Stepwise redesign of an antibody Fv against a Bartonella LysM protein

The target is a LysM peptidoglycan-binding domain-containing protein from Bartonella.

Target sequence: MTRGYVLVSGDTLDSVAKRYNLSVEGLRRLNQDRFFKNGFDKVTVGDTVYVPLSPVSDDMAHYLETGSSQDS

Starting Fv, numbered sequentially along each chain: VH: EVQLVESGGGLVQPDGSLRLSCAVSGYSDDDDYAMNWIRQTPGKGLEWVASVEPDGTTSYNPSVKGRITISRDGSKNTFYLQMNSLRAEDTAVYYCAKFDFEGDAIMLSVWGQGTLVTVSS VL: DIQLTQSPSSLSASVGDRVTITCRASKSYSLFNINDLNWYQQKPGRAPKLLIYAASNLQSGVPSRFSGSGSGTHFTLTISSLQPEDFATYYCQQAYKKILTFGQGTKVEIK

Backbone model:
């Protein structure tokens, strides 16, 4: 489950991703089904990204970062 | 202000190859954006072919996957459509078209004038 | 995949007529509550021109006789009083999961 989050002053992709226990690559994968004006890496204040409803589990964070589930 | 000009169209034999170009002008060197190729035939109307995003991610219509490659040069001034194993149904006018955004809304507001590709039968 | 079906495929009308064109999507789709359905006009030998974006927003420079409405799977383009320069083919378009789909077009001809 995801929701739209509008970036505010002081946000970075890293700070937003960490809020939900994600890497930036994990956040990118949550947003892979949409276009961005200047690309995902250049989102700025006022842009909207999908975020999880709450911080994800460590297993989910690993899956979103790598695209695979691993028993380790 | 932003202008798009396609080139590289022409007559080609079946199974042949052709590379189309889309030259972009009227924008800052710091701008990144997604570019699209759209094709049109009198009988089938407008059909999306491919998109390339600023980060290099590509998307393709399933009908052309494996035969067509979209790319851009390192200078960001030119976008390409490499077309291989061409078939009669690839005969069309090919447009490049740039996404524009109003907030989260997305639309194709800047189009080139098109370049004709004819695949002889 | 979303399929877009326009109705009618063609029509004949006189200057001054009110014209309504429909676009039906095979699925409902929105991005952040935006119905990202666009309308384009195309005249012979010319590239398409954007008229309406996000279902109902008039693009800058487009005459106010053009309007759009709809949500979910049902969308309309209306020309309130047809002018000679409005004889063209009209297309709806939507993007779903980075797949762009166009309607088959509606040709508006002079009666």
């Amino acid at each position: 489950m995801t929701r739209g989050y509008v970036l505010v002053s002081g946000d970075t992709l890293d700070s937003v991703a960490k809020r939900y226990n994600l890497s930036v690559e994990g956040l990118r994968r949550l947003n892979q089904d949409r276009f961005f004006k200047n690309g995902f890496d250049k989102v700025t204040v006022g842009d909207t990204v999908y975020v999880p409803l709450s911080p994800v589990s460590d297993d989910m964070a690993h899956y979103l970062e790598t695209g695979s589930s691993q028993d380790s | 202000e932003v202008q798009l000009v396609e080139s590289g169209g022409g007559l080609v034999q079946p199974d042949g190859s052709l590379r189309l170009s889309c030259a972009v002008s009227g924008y800052s060197d710091d701008d990144d954006y997604a570019m699209n190729w759209i094709r049109q035939t009198p009988g089938k109307g407008l059909e999306w072919v491919a998109s390339v995003e600023p980060d290099g991610t590509t998307s393709y219509n399933p009908s052309v996957k494996g035969r067509i490659t979209i790319s851009r040069d390192g200078s960001k001034n030119t976008f390409y459509l490499q077309m291989n194993s061409l078939r009669a149904e690839d005969t069309a006018v090919y447009y490049c078209a740039k996404f524009d955004f109003e907030g989260d809304a997305i639309m194709l507001s800047v189009w080139g004038q098109g370049t004709l590709v004819t695949v002889s039968s | 995949d979303i399929q877009l079906t326009q109705s009618p495929s063609s029509l004949s009308a006189s200057v001054g007529d009110r014209v309504t064109i429909t676009c039906r999507a095979s699925k409902s789709y929105s991005l952040f509550n935006i119905n990202d359905l666009n309308w384009y006009q195309q005249k012979p030998g010319r590239a398409p021109k954007l008229l309406i974006y996000a279902a109902s927003n008039l693009q800058s420079g487009v005459p106010s006789r053009f309007s759009g409405s709809g949500s979910g799977t049902h969308f309309t383009l209306t020309i309130s009083s047809l002018q000679p320069e409005d004889f063209a083919t009209y297309y709806c378009q939507q993007a779903y999961k980075k797949i762009l789909t166009f309607g088959q077009g509606t040709k508006v001809e002079i009666k």

All structures and effects on binding are computed predictions, not measurements.

Round 1 swaps heavy Phe101 to Trp, light Leu31 to Trp and light Lys97 to Asn. On the target, the original residues touch Phe35 through Lys37, Arg34 and Tyr50, and Asp33, respectively. Predicted binding goes down. Both tryptophans keep their partners, but light Asn97 only grazes target Asp33, and light Phe32 loses target Arg34 and Tyr50, perhaps displaced by its bulkier neighbour.

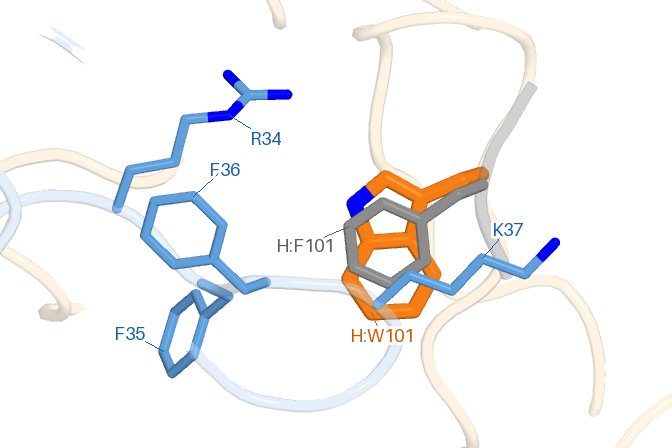
Heavy Phe101 to Trp, with the old side chain gray, the new one orange and target Arg34 through Lys37 blue. These views use one predicted model apiece and draw its polar contacts as dashes; the text follows the consensus of the predictions, so the two can differ.

Round 2 swaps heavy Ala34 to Ile, at a CDR-H1 position with no stable target contact. The modelled effect is an improvement, and this variant becomes the parent sequence. Heavy Ile34 reaches target Phe35, and covering that aromatic ring probably outweighs a lost salt bridge between heavy Asp32 and target Lys42.

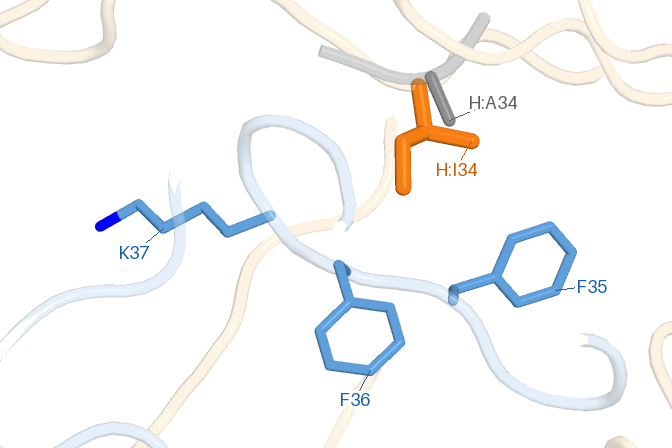
Heavy Ala34 to Ile, beside target Phe35 through Lys37.

Round 3 swaps heavy Ile34 to Ala and heavy Glu53 to Leu, both against target Phe35, and the noncontacting light Ile99 to Arg. This variant is predicted to greatly underperform the parent sequence. It cannot be placed reliably on the target. Since the starting design tolerates heavy Ala34, the other swaps probably cause most of the damage.

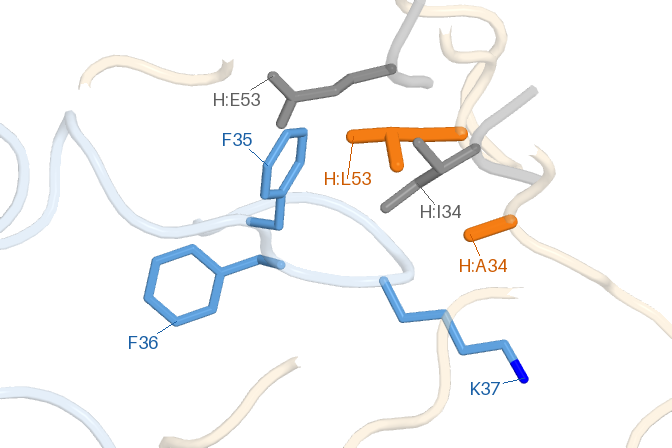
Heavy Glu53 to Leu and Ile34 to Ala, near target Phe35 through Lys37.

Round 4 swaps heavy Asp31 to Glu, Glu53 to Arg and Phe101 to Met. The first makes no lasting contact, while the others both touch target Phe35. The variant should bind far less avidly than the parent sequence. Its placement is uncertain, with the charge reversal and the missing ring both plausible causes.

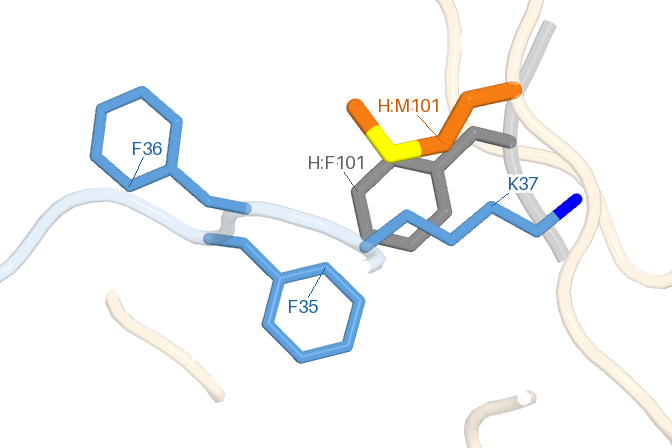
Heavy Phe101 to Met, with target Phe35 through Lys37.

Round 5 swaps heavy Ile34 to Ala, at target Phe35, and the noncontacting heavy Thr57 to Asp. Computed binding falls. Neither new residue engages the target, and light Phe32 loses target Thr48, although the salt bridge to target Lys42 returns. As in round 2, hydrophobic packing appears to be worth more than that ion pair.

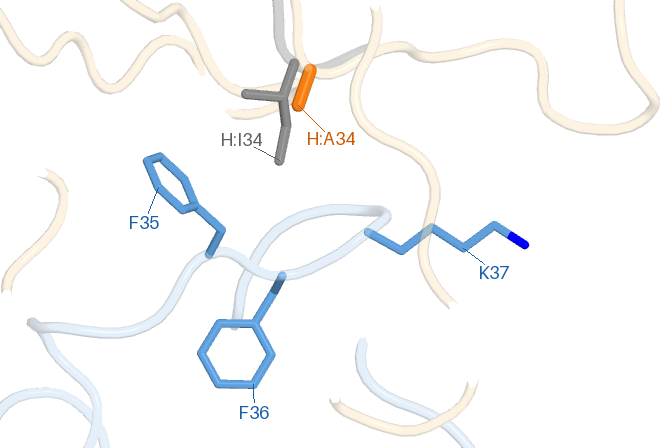
Heavy Ile34 to Ala, beside target Phe35 through Lys37.

Round 6 swaps heavy Phe101 to Glu and Ile106 to Tyr, where CDR-H3 rests against target Phe35. The predicted effect is a large reduction in binding. No dependable complex emerges, possibly because a carboxylate and a bulkier side chain fit poorly around the target's ring.

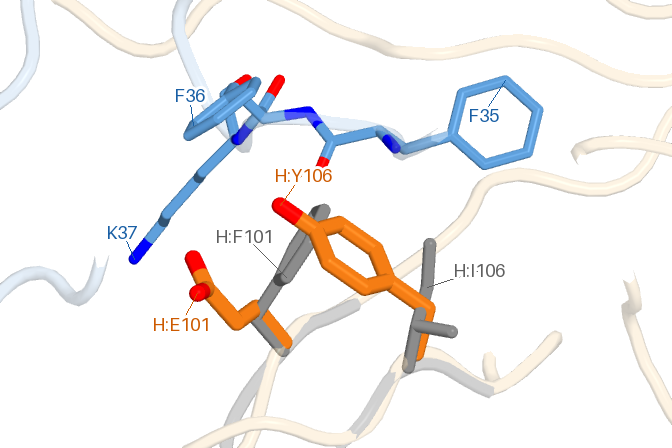
Heavy Phe101 to Glu and Ile106 to Tyr, overlaid on the parent's pose with target Phe35 through Lys37.

Round 7 swaps the now noncontacting heavy Asp32 to Tyr, and light Lys98 to Gln. This CDR-L3 lysine hydrogen-bonds to the backbone of target Gln32 and lies along target Asp33 through Phe35. In the model, the variant falls far short of the parent sequence. Its binding mode is unresolved, but glutamine may lack the reach and charge to replace lysine.

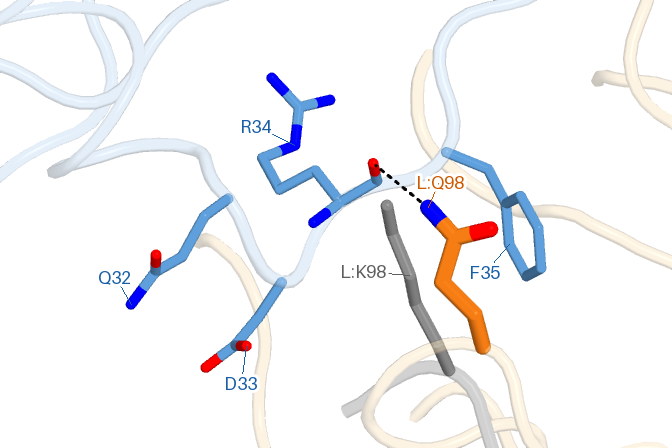
Light Lys98 to Gln, with target Gln32 through Phe35.

Round 8 swaps heavy Asp30 to Ser, Phe101 to Leu and Asp104 to Glu. The first has no stable partner, the second spans target Phe35 through Lys37, and the third pairs with target Arg34 and hydrogen-bonds to target Thr48. The variant is expected to bind less avidly. Heavy Ser30 stays free and Glu104 keeps both interactions while adding packing on target Thr48, but heavy Leu101 retains only target Lys37. Lost aromatic packing is the likeliest cause.

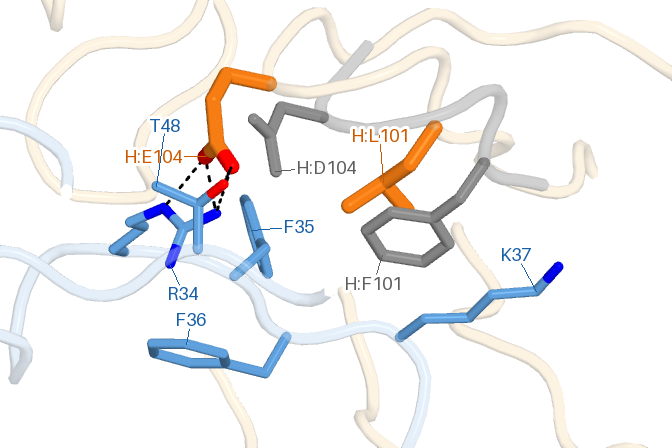
Heavy Asp104 to Glu and Phe101 to Leu, with target Arg34 through Lys37 and Thr48.

Round 9 swaps heavy Ser51 to Ala and Phe101 to Arg, both bordering target Phe35. Predicted binding drops sharply. The new contacts cannot be assigned, although an arginine here could be repelled by target Lys37.

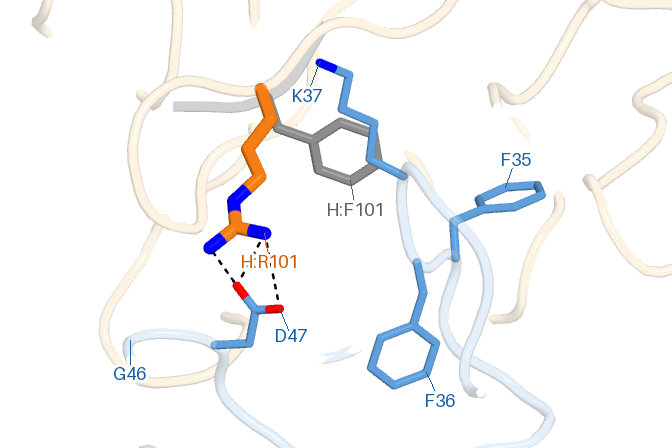
Heavy Phe101 to Arg, with target Phe35 through Lys37, Gly46 and Asp47.

Round 10 swaps heavy Ser51 to Gly, Glu53 to Ala and Pro54 to Ile in CDR-H2. The first two touch target Phe35, and the proline brushes target Lys37. The computed effect is a large reduction in binding, with no reliable bound arrangement. Smaller side chains may uncover the target's ring, and removing proline may loosen the loop.

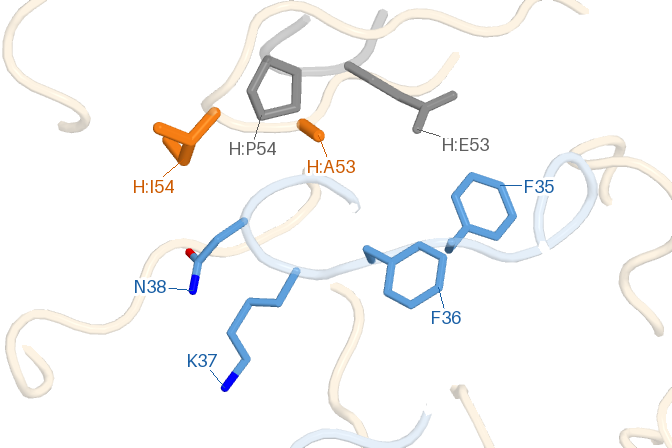
Heavy Pro54 to Ile and Glu53 to Ala, near target Phe35 through Asn38.

Round 11 swaps heavy Glu102 to Asp and Ser109 to Gly in CDR-H3, and light Asp36 to Gln in CDR-L1. None consistently touches the target. The variant is predicted to outperform the parent sequence and replaces it. The new residues also stay clear, and heavy Phe101 loses target Phe35, so the contacts do not explain the gain.

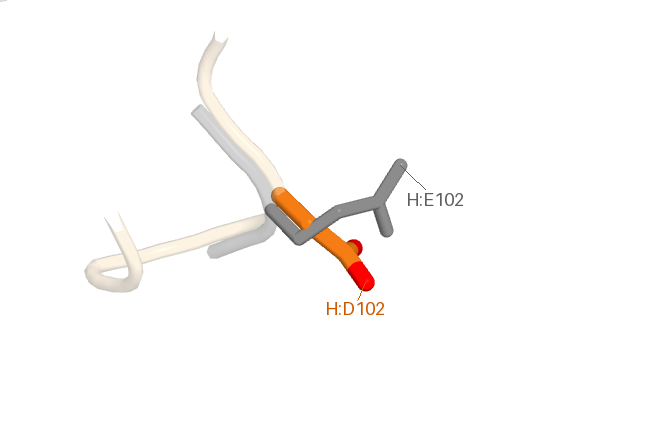
Heavy Glu102 to Asp, with no target residue near enough to draw.

Round 12 swaps heavy Asp104 to Asn, at target Arg34 and Thr48, and the noncontacting light Ala95 to Leu in CDR-L3. The variant should bind more avidly, and both swaps are carried forward. Heavy Asn104 keeps the hydrogen bond but loses the salt bridge. Light Leu95 meets target Phe35 as heavy Ile106 and light Leu100 leave it, and heavy Lys76 nears the like-charged target Lys42. A closer fit around the ring may outweigh these costs, although neither swap is tested alone.

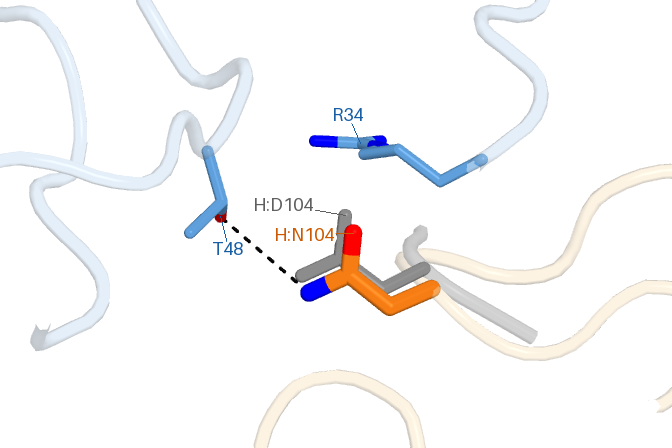
Heavy Asp104 to Asn, with target Arg34 and Thr48.

Round 13 swaps heavy Glu53 to Ile, heavy Phe101 to Tyr and light Leu31 to Met. Their target partners are Phe35, Phe36 and Lys37, and Arg34 and Tyr50, respectively. Modelled binding is far lower, and the complex is poorly defined. No single cause can be isolated, but rounds 3, 4 and 10 also replace heavy Glu53 and fare similarly.

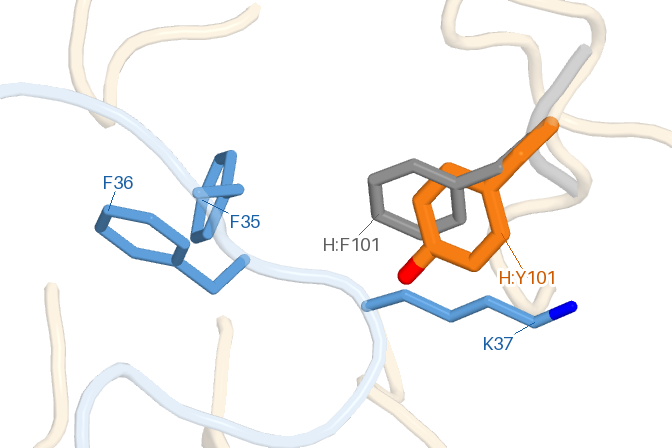
Heavy Phe101 to Tyr, overlaid on the parent's pose with target Phe35 through Lys37.

Round 14 swaps light Ser30 to Phe, Phe32 to Met and Lys97 to His. On the target, the serine grazes Tyr50, the phenylalanine covers Gly4, Arg34 and Thr48 through Tyr50, and the lysine touches Asp33. The predicted effect is a reduction in binding. Light Phe30 finds no partner, light His97 keeps target Asp33, and light Met32 loses target Val49. A flat ring may suit these strands better than a flexible chain.

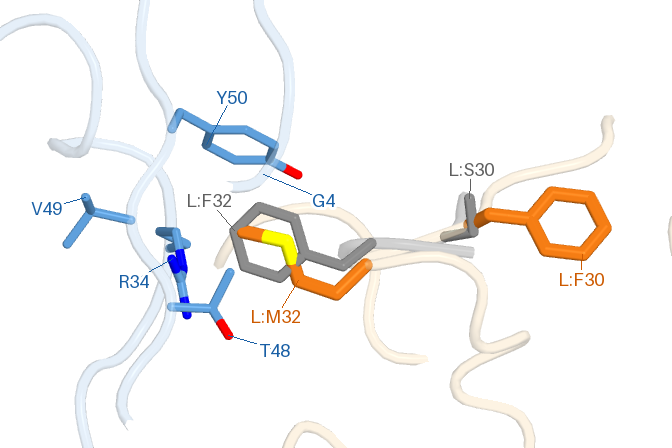
Light Phe32 to Met and Ser30 to Phe, with target Gly4, Arg34 and Thr48 through Tyr50.

Round 15 swaps only heavy Phe101 to Glu, at target Phe36 and Lys37. The variant underperforms the parent sequence in predicted binding. The glutamate keeps only target Lys37, while heavy Ile34 gains target Phe36 and Lys37 and heavy Pro54 gains target Gly39. Apparently neither these contacts nor an acid beside the lysine makes up for the ring.

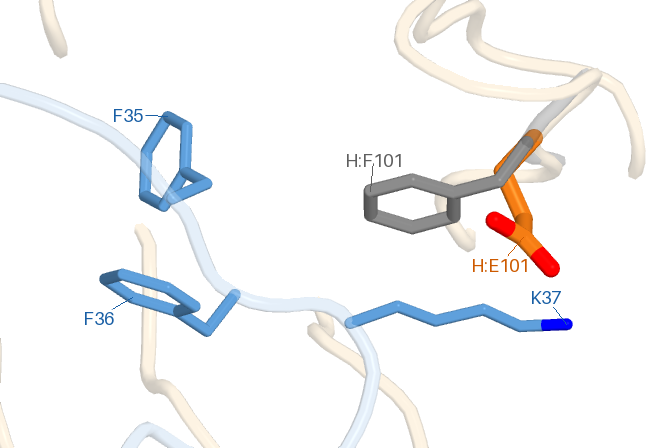
Heavy Phe101 to Glu, beside target Phe35 through Lys37.

Round 16 swaps heavy Phe101 to Asp and light Lys98 to Thr, at positions that together cover target Gln32 through Lys37. The variant is expected to bind far less avidly. It has no trustworthy placement, perhaps because the shorter side chains release both ends of this loop segment.

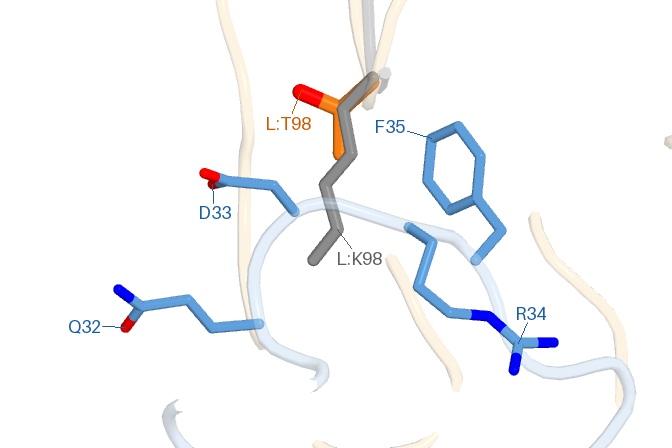
Light Lys98 to Thr, overlaid on the parent's pose with target Gln32 through Phe35.

Round 17 swaps heavy Phe101 to Pro, at target Phe36 and Lys37, and light Tyr29 to Arg, where the tyrosine skims target Asp33 and Arg34. Computed binding falls steeply, leaving the contacts uncertain. Proline may distort CDR-H3, and arginine may repel target Arg34.

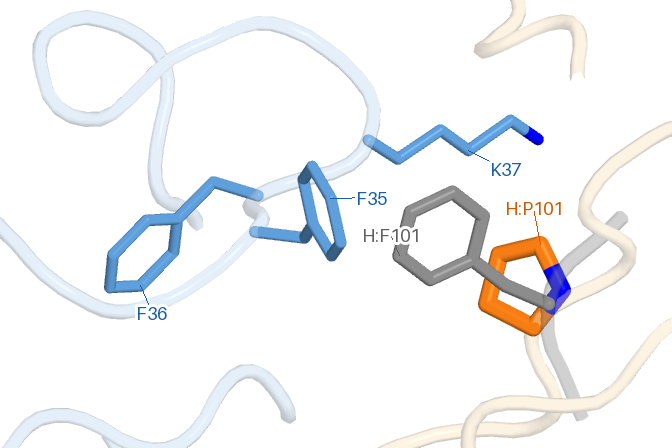
Heavy Phe101 to Pro, with target Phe35 through Lys37.

The best design comes from round 12 and is predicted to bind far better than the start. It carries heavy Ile34, Asp102, Asn104 and Gly109, with light Gln36 and Leu95.

Final sequence: VH: EVQLVESGGGLVQPDGSLRLSCAVSGYSDDDDYIMNWIRQTPGKGLEWVASVEPDGTTSYNPSVKGRITISRDGSKNTFYLQMNSLRAEDTAVYYCAKFDFDGNAIMLGVWGQGTLVTVSS VL: DIQLTQSPSSLSASVGDRVTITCRASKSYSLFNINQLNWYQQKPGRAPKLLIYAASNLQSGVPSRFSGSGSGTHFTLTISSLQPEDFATYYCQQLYKKILTFGQGTKVEIK

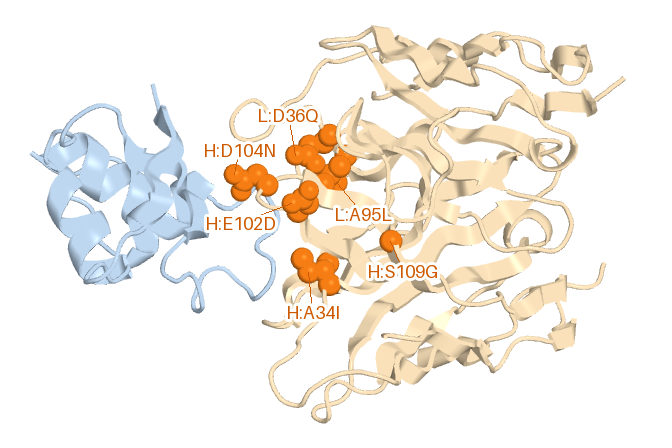
The final complex, with the target pale blue, the binder pale orange and the changed side chains as orange spheres.

The predictions favor a binder that encloses target Phe35, using branched hydrophobic residues at heavy 34 and probably light 95, alongside heavy Ser51, Glu53 and Phe99. They favor phenylalanine at heavy 101, against target Phe36 and Lys37, and at light 32, which lies with light Leu31 over the strand bearing target Tyr50. The preferred polar contacts come from light Lys97 and Lys98 along the target loop, and from a hydrogen bond between heavy 104 and target Thr48. Salt bridges to target Arg34 and Lys42 appear dispensable. The predictions disfavor shrinking heavy Ile34 and replacing heavy Phe101, heavy Glu53 or light Lys98, although the evidence for the last two comes only from combined swaps.